Researcher: The target is a DUF503 domain-containing protein from Eubacteriales.

Target sequence: MVVGLCKLKLYALWVYSLKEKRMIVRSLVGKVRSKFCISISEVEALDMHQTVILGLSIVTNETKIADTLLNQVISYIQENTEAELLDIDREIITDF

The starting design, an 88-residue minibinder: NNSKLAAEEELRALLYILIELHYINPELRSLTKKQLGIPDDDDAPADIEDVENEEFKRKYYEIFEVAEAIHAEAVNRIFELRKELRAQ

Computed backbone of the complex, before any changes:
């Protein structure tokens, strides 16, 4: 059993309210869930209207599959939002 | 060292929480349809925001709010523990 984890830090320059941010996050998260069999949520900076930190997790049987799927999801997120990707923090955890 | 062992045990527990969420999330969507009396065999849109049934969307978000909170806490804590374990 392999768990792939990722935190993405996104910056939405044009967003000026928490309501607007929540709508953007809900739409992006919904698209990702519809496309991929993964868990995803906003994990930090919930009170900051221009900062989005998404956490995602993947469960597979193979490290290579987890790595490939993380890359695919990251690429999909970048293609499906105007927010700028500032940072990626990732872990692939085995032998637990 | 007891501190390292405790961190490793907590990490394992959190990873199993993420595994449980991975398998339960599709079931929560199906359960939401059952609670609202919606057939589970329809061609659901890819994006939940495109669903026209506002009652379904509201219930979907209500149910998933709890799962998302658990997921967020687990993810954050796992990253903290991995950093702590690498520093030892």
């Amino acid at each position: 059993m392999v768990v792939g984890l990722c935190k993405l830090k996104l910056y939405a320059l044009w967003v000026y309210s928490l309501k607007e941010k929540r709508m953007i996050v809900r739409s992006l998260v919904g698209k990702v869930r519809s496309k991929f069999c993964i868990s995803i949520s906003e994990v930090e900076a919930l009170d900051m209207h221009q900062t989005v930190i998404l956490g995602l997790s993947i469960v597979t049987n193979e490290t290579k599959i987890a790595d490939t799927l993380l890359n695919q999801v990251i690429s999909y997120i970048q293609e499906n939002t105007e927010a700028e990707l500032l940072d990626i923090d990732r872990e692939i955890i085995t032998d637990f | 060292n007891n501190s390292k062992l405790a961190a490793e045990e907590e990490l394992r527990a959190l990873l199993y929480i993420l595994i449980e969420l991975h398998y339960i999330n599709p079931e929560l969507r199906s359960l939401t349809k059952k609670q609202l009396g919606i057939p589970d065999d329809d061609d659901a849109p890819a994006d939940i925001e495109d669903v026209e049934n506002e009652e379904f969307k509201r219930k979907y978000y209500e149910i998933f709010e709890v799962a998302e909170a658990i997921h967020a806490e687990a993810v954050n804590r796992i990253f903290e523990l991995r950093k702590e374990l690498r520093a030892q």

Where does it sit?

Modeller: Two binder helices cover the target's strands, while a loop meets a target helix. All structures and binding outcomes here are computed, not measured.

Researcher: In the binder's first helix, I19 touches target M1, V3, V59 and F96, and N25 hydrogen-bonds to target S39. Is the I19->V, N25->Q variant predicted to bind better?

Modeller: No, predicted comparable, so the start remains the working design. Valine loses target V3, and glutamine bonds to target I38's backbone instead.

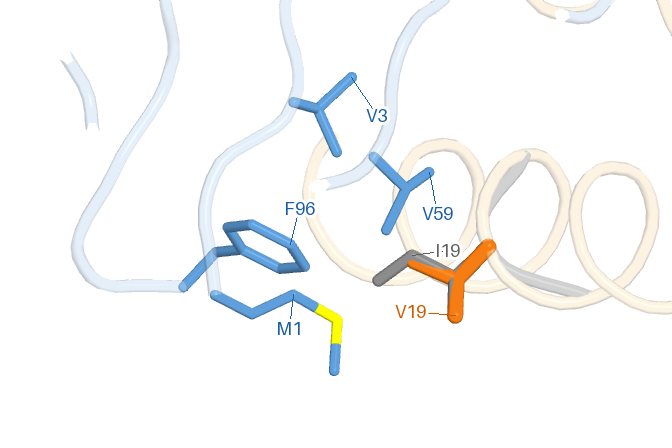
I19->V beside target M1, V3, V59 and F96, with the old side chain gray, the new orange and target residues blue. Here and below, any dashes link polar atoms that lie close in one sampled model; the description keeps to bonds found in a majority of the models.

Researcher: In the second helix, Y60 grazes target R33 and I78 rests on target L5. Which way do Y60->I and I78->E push binding?

Modeller: Sharply downward, in the prediction. I60 has no stable contact, E78 meets target L5 and I93, and binder R82 loses its salt bridge to target E91. Placing charge against hydrophobic residues is a likely cost.

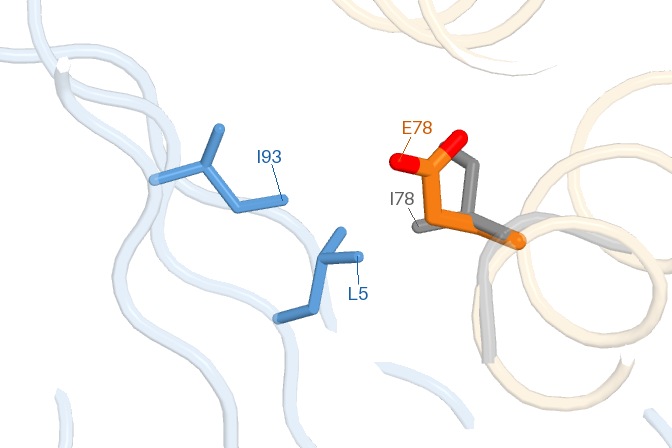
I78->E beside target L5 and I93.

Researcher: Loop residue E49 brushes target R26 and S27; second-helix R86 pairs with target E91. Would E49->K with R86->A outcompete the working design?

Modeller: Plausibly not; they are predicted evenly matched. Neither new residue holds a contact, suggesting that R86's salt bridge is dispensable.

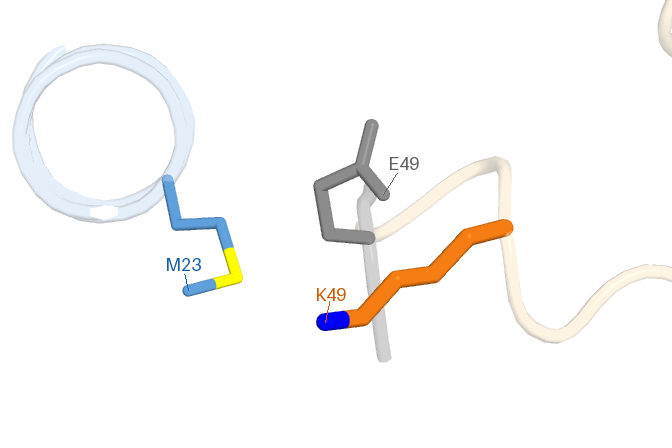
E49->K with target M23, the old binder overlaid on the new pose.

Researcher: First-helix L18 touches target L5, while second-helix E68 and R86 form salt bridges with target R33 and E91. Do L18->K, E68->R and R86->K make the binder stickier?

Modeller: No, far less sticky as modelled, with no reliable placement. Arginine may repel target R33, and lysine may suit L5 poorly, but their effects are not separated.

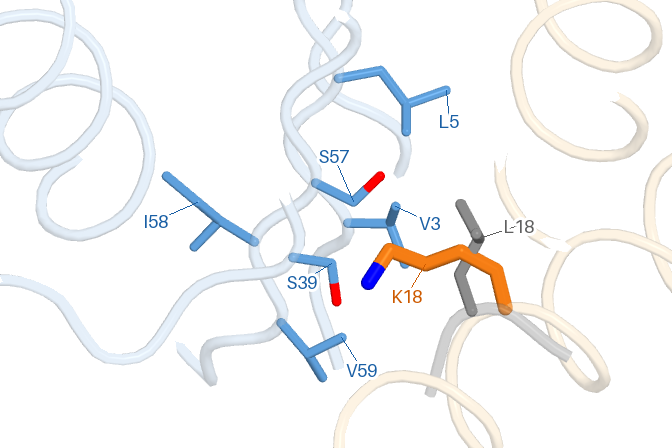
L18->K with target V3, L5, S57 and V59.

Researcher: Loop residue A46 bonds through its backbone to target S34; second-helix R82 contacts target E91 and I93. Is the binder worse after A46->S and R82->I?

Modeller: No, predicted binding is about the same. Serine only brushes S34. Isoleucine loses the salt bridge but keeps both neighbours, so packing may suffice there.

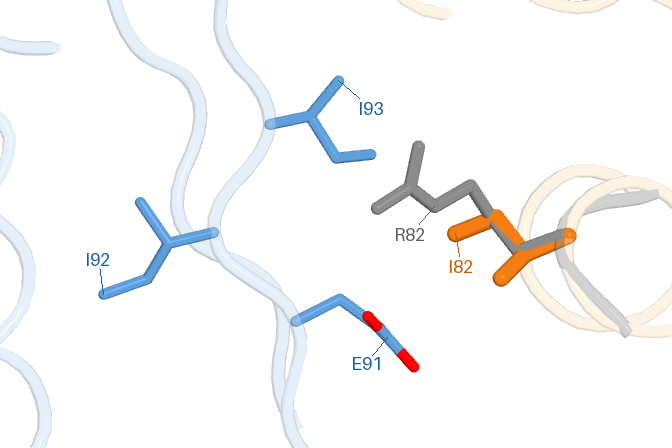
R82->I beside target E91, I92 and I93.

Researcher: In the second helix, H71 hydrogen-bonds to target S41 and S57, and F79 lies across target L5 to K7 and D89 to E91. How do H71->S and F79->N change binding?

Modeller: They severely erode predicted binding. Serine loses steady contact and asparagine merely grazes target K7. Both are probably too small to fill the vacated space.

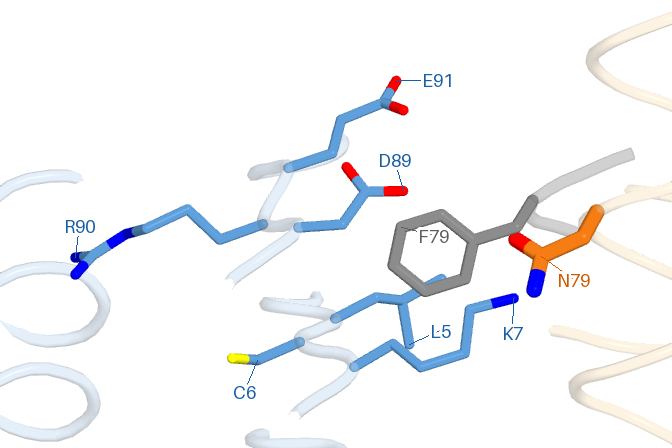
F79->N beside target L5 to K7 and D89 to E91.

Researcher: Binder N25 bonds to target S39; second-helix E55 has no lasting contact. Is the N25->Q, E55->D variant predicted to bind better?

Modeller: Yes, predicted better, and it becomes the working design. Q25 lies against target C37 and I38, D55 remains unengaged, and binder N76 gains a bond to target K7. Glutamine's reach may help, though it brought no gain alongside I19->V.

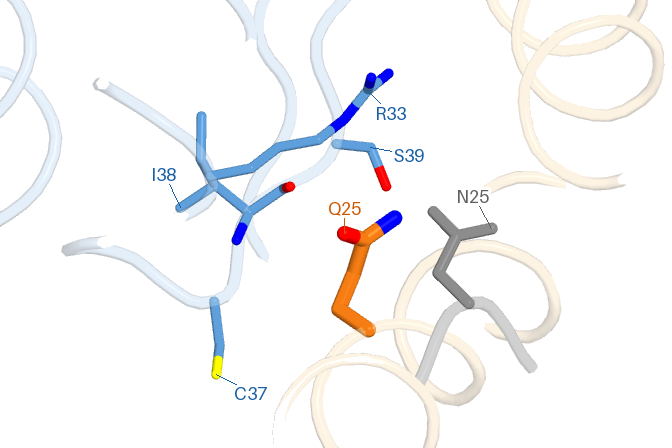
N25->Q beside target R33, C37, I38 and S39.

Researcher: First-helix L15 and I19 together cover target M1, V3, V59, I93 and F96; binder A46 bonds to target S34. In which direction do L15->W, I19->F and A46->K push binding?

Modeller: Steeply downward, as computed. Tryptophan adds target M1, but phenylalanine loses V3 and F96, and lysine loses the S34 bond. Binder Y16 also leaves F96. The larger rings may crowd this patch.

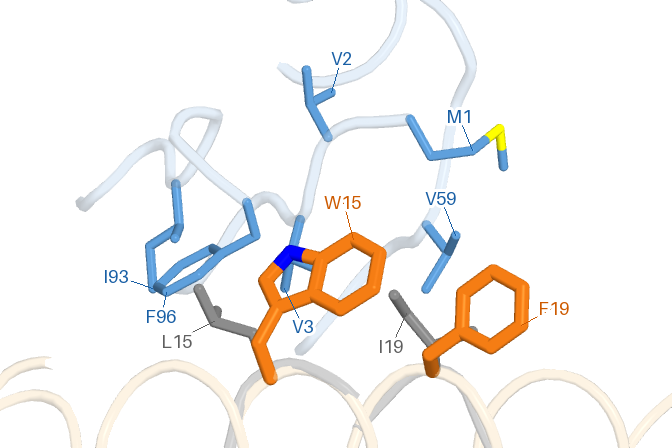
L15->W and I19->F beside target M1, V3, V59, I93 and F96.

Researcher: First-helix R12 touches target F96. Second-helix F64 touches target R33, and N76 bonds to target K7 and V43. Would R12->V, F64->I and N76->A outcompete the working design?

Modeller: Plausibly not; the predictions look even. Those contacts fade or vanish, suggesting they are secondary.

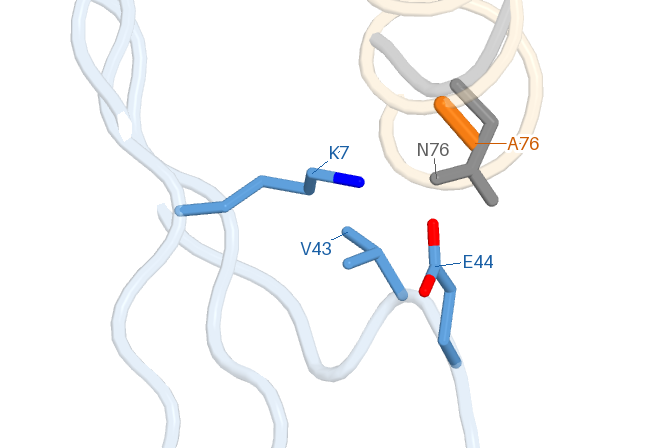
N76->A beside target K7, V43 and E44.

Researcher: Along the second helix, Y61 touches target R26, A72 touches target V43, and R82 pairs with target E91. Do Y61->E, A72->Y and R82->M make it stickier?

Modeller: No, about equally sticky in the model. E61 loses contact, tyrosine adds target L46, and methionine rests on target E91 and I93 without a salt bridge. Gains and losses may cancel.

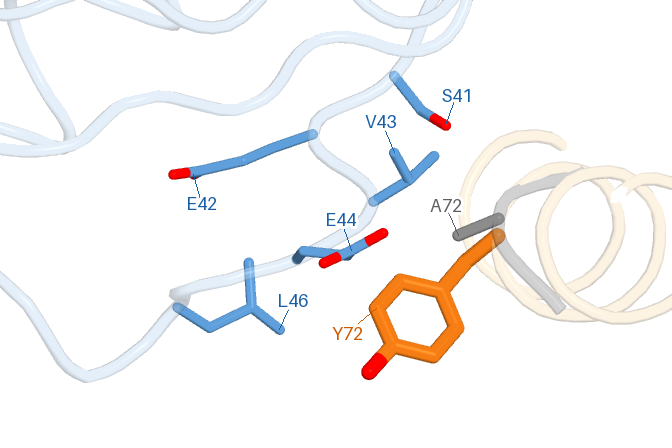
A72->Y beside target V43 and L46.

Researcher: Binder L15 covers target V3, I93 and F96, and R86 pairs with target E91. Is binding worse after L15->E and R86->K?

Modeller: No, it is expected to be similar. Glutamate loses V3, lysine keeps the salt bridge, and binder R12 gains bonds to the backbone of target T94 and D95, perhaps compensating.

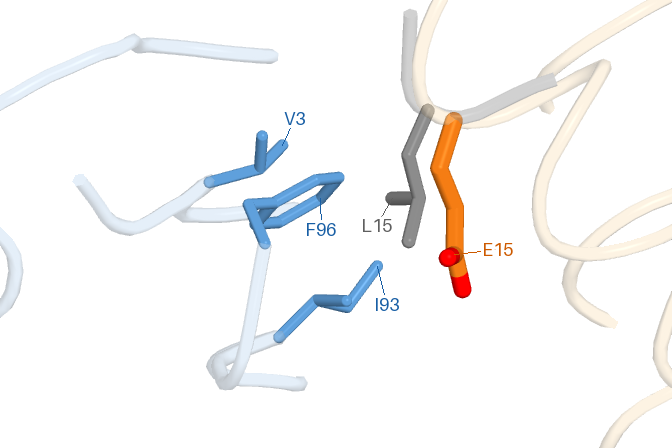
L15->E beside target V3, I93 and F96.

Researcher: In the binder loop, A46 shares a backbone bond with target S34, while D50 has no stable partner. Briefly, how do A46->V and D50->K change binding?

Modeller: They boost predicted binding, and both join the working design. V46 keeps that bond and makes another through its backbone to S34; K50 stays unengaged. Branched valine may steady the loop, though the charge reversal could also matter.

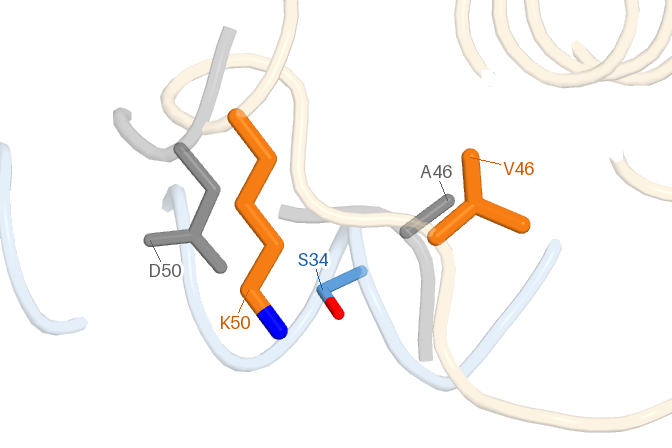
A46->V and D50->K with target S34.

Researcher: Binder I19 covers target M1, V3, V59 and F96, first-helix P26 grazes target C37, and loop P45 touches target S34. Is the I19->V, P26->A, P45->D variant predicted to bind better?

Modeller: Yes, predicted better, so these substitutions are carried forward. V19 loses V3, A26 still grazes C37, and D45 forms a salt bridge with target K35. Binder Q25 and R29 gain bonds to the target backbone, and E68 also pairs with target R26. These polar contacts plausibly contribute, but no substitution is isolated.

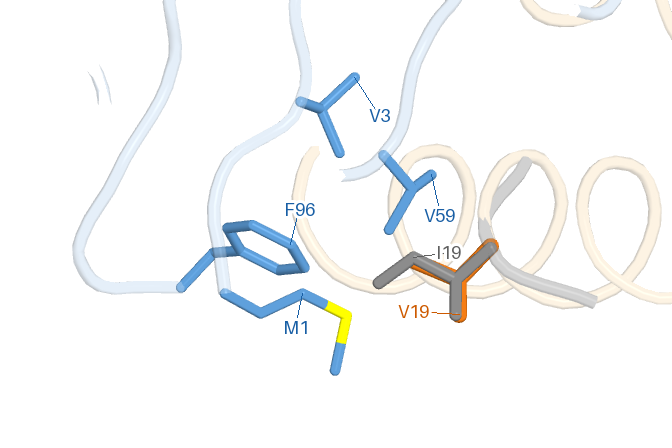
I19->V beside target M1, V3, V59 and F96.

Researcher: First-helix H22 touches target V59, loop V46 bonds to target S34, and binder F79 spans the strands around target K7 and D89. Which way do H22->V, V46->S and F79->Q push binding?

Modeller: Downward, by prediction. V22 contacts target S39 and S57 to V59, S46 retains only part of the S34 bonding, and Q79 hydrogen-bonds to K7 and D89. Those bonds probably cannot replace the ring's broad packing.

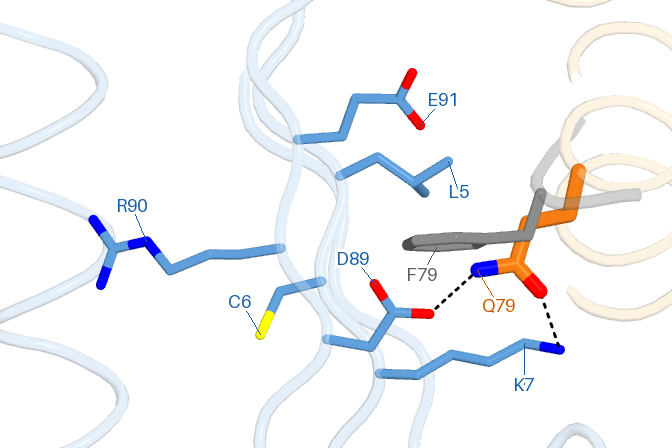
F79->Q beside target L5 to K7 and D89 to E91.

Researcher: Binder R12 rests on target F96, and F64 on target R33. Would R12->H with F64->V outcompete the working design?

Modeller: Plausibly not; they are modelled as evenly matched. Histidine keeps F96, valine just brushes R33, and binder Q25 loses target C37 and I38. The ring at position 64 again seems optional.

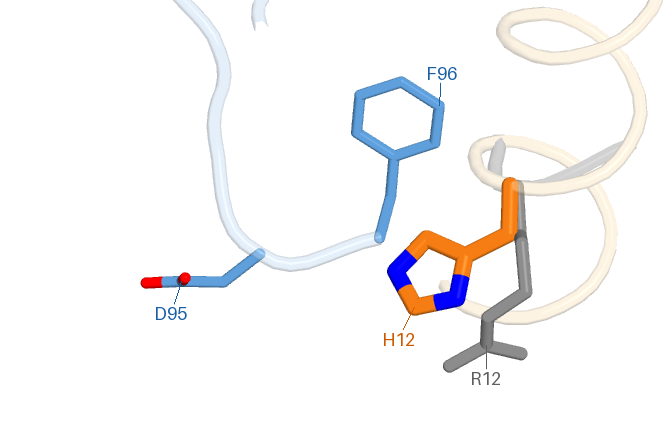
R12->H beside target D95 and F96.

Researcher: Binder R12 touches target F96, and A26 grazes target C37. Do R12->E and A26->G make it stickier?

Modeller: No, predicted about equally sticky. Both new residues only skim those partners, and binder Q25 loses its bond to target I38. Position 12 appears indifferent to charge.

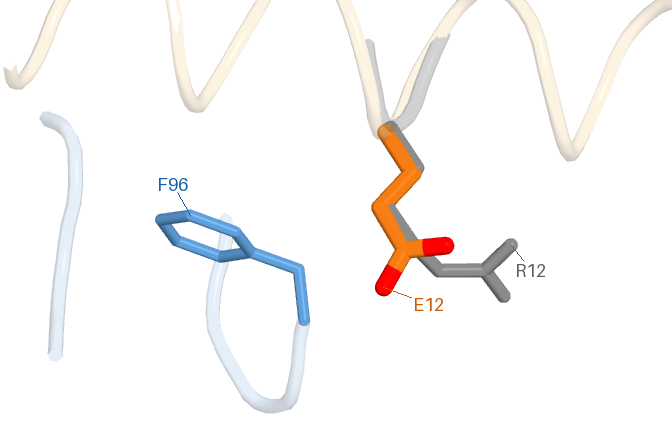
R12->E beside target F96.

Researcher: Which design is best overall?

Modeller: The one carrying I19->V, N25->Q, P26->A, P45->D, A46->V, D50->K and E55->D. It is predicted to bind far better than the start, with a confidently modelled interface.

Final sequence: NNSKLAAEEELRALLYILVELHYIQAELRSLTKKQLGIPDDDDADVDIEKVENEDFKRKYYEIFEVAEAIHAEAVNRIFELRKELRAQ

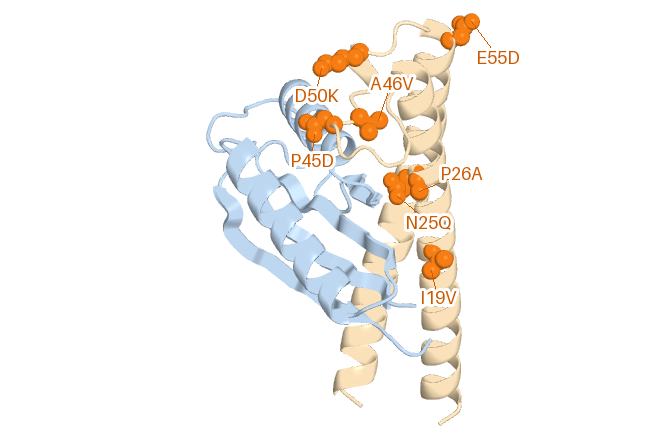
The final complex, target pale blue and binder pale orange, with side chains that differ from the start as orange spheres.

Researcher: What does this target want from a binder?

Modeller: The predictions favor a snug face against its strands: aromatic F79, hydrogen-bonding H71, hydrophobic L18 and I78, and a modest aliphatic residue at binder position 19. Around the target helix, they favor acidic D45 facing target K35 and E68 facing target R26 and R33, with binder Q25 and R29 bonding to the target backbone and V46's backbone holding target S34.

Binder positions 12, 64, 76, 82 and 86 look tolerant. The predictions argue against shrinking 71 and 79, charging 18 or 78, reversing the charge at 68, or putting large rings at both 15 and 19. Because the substitutions came in groups, each preference remains an inference.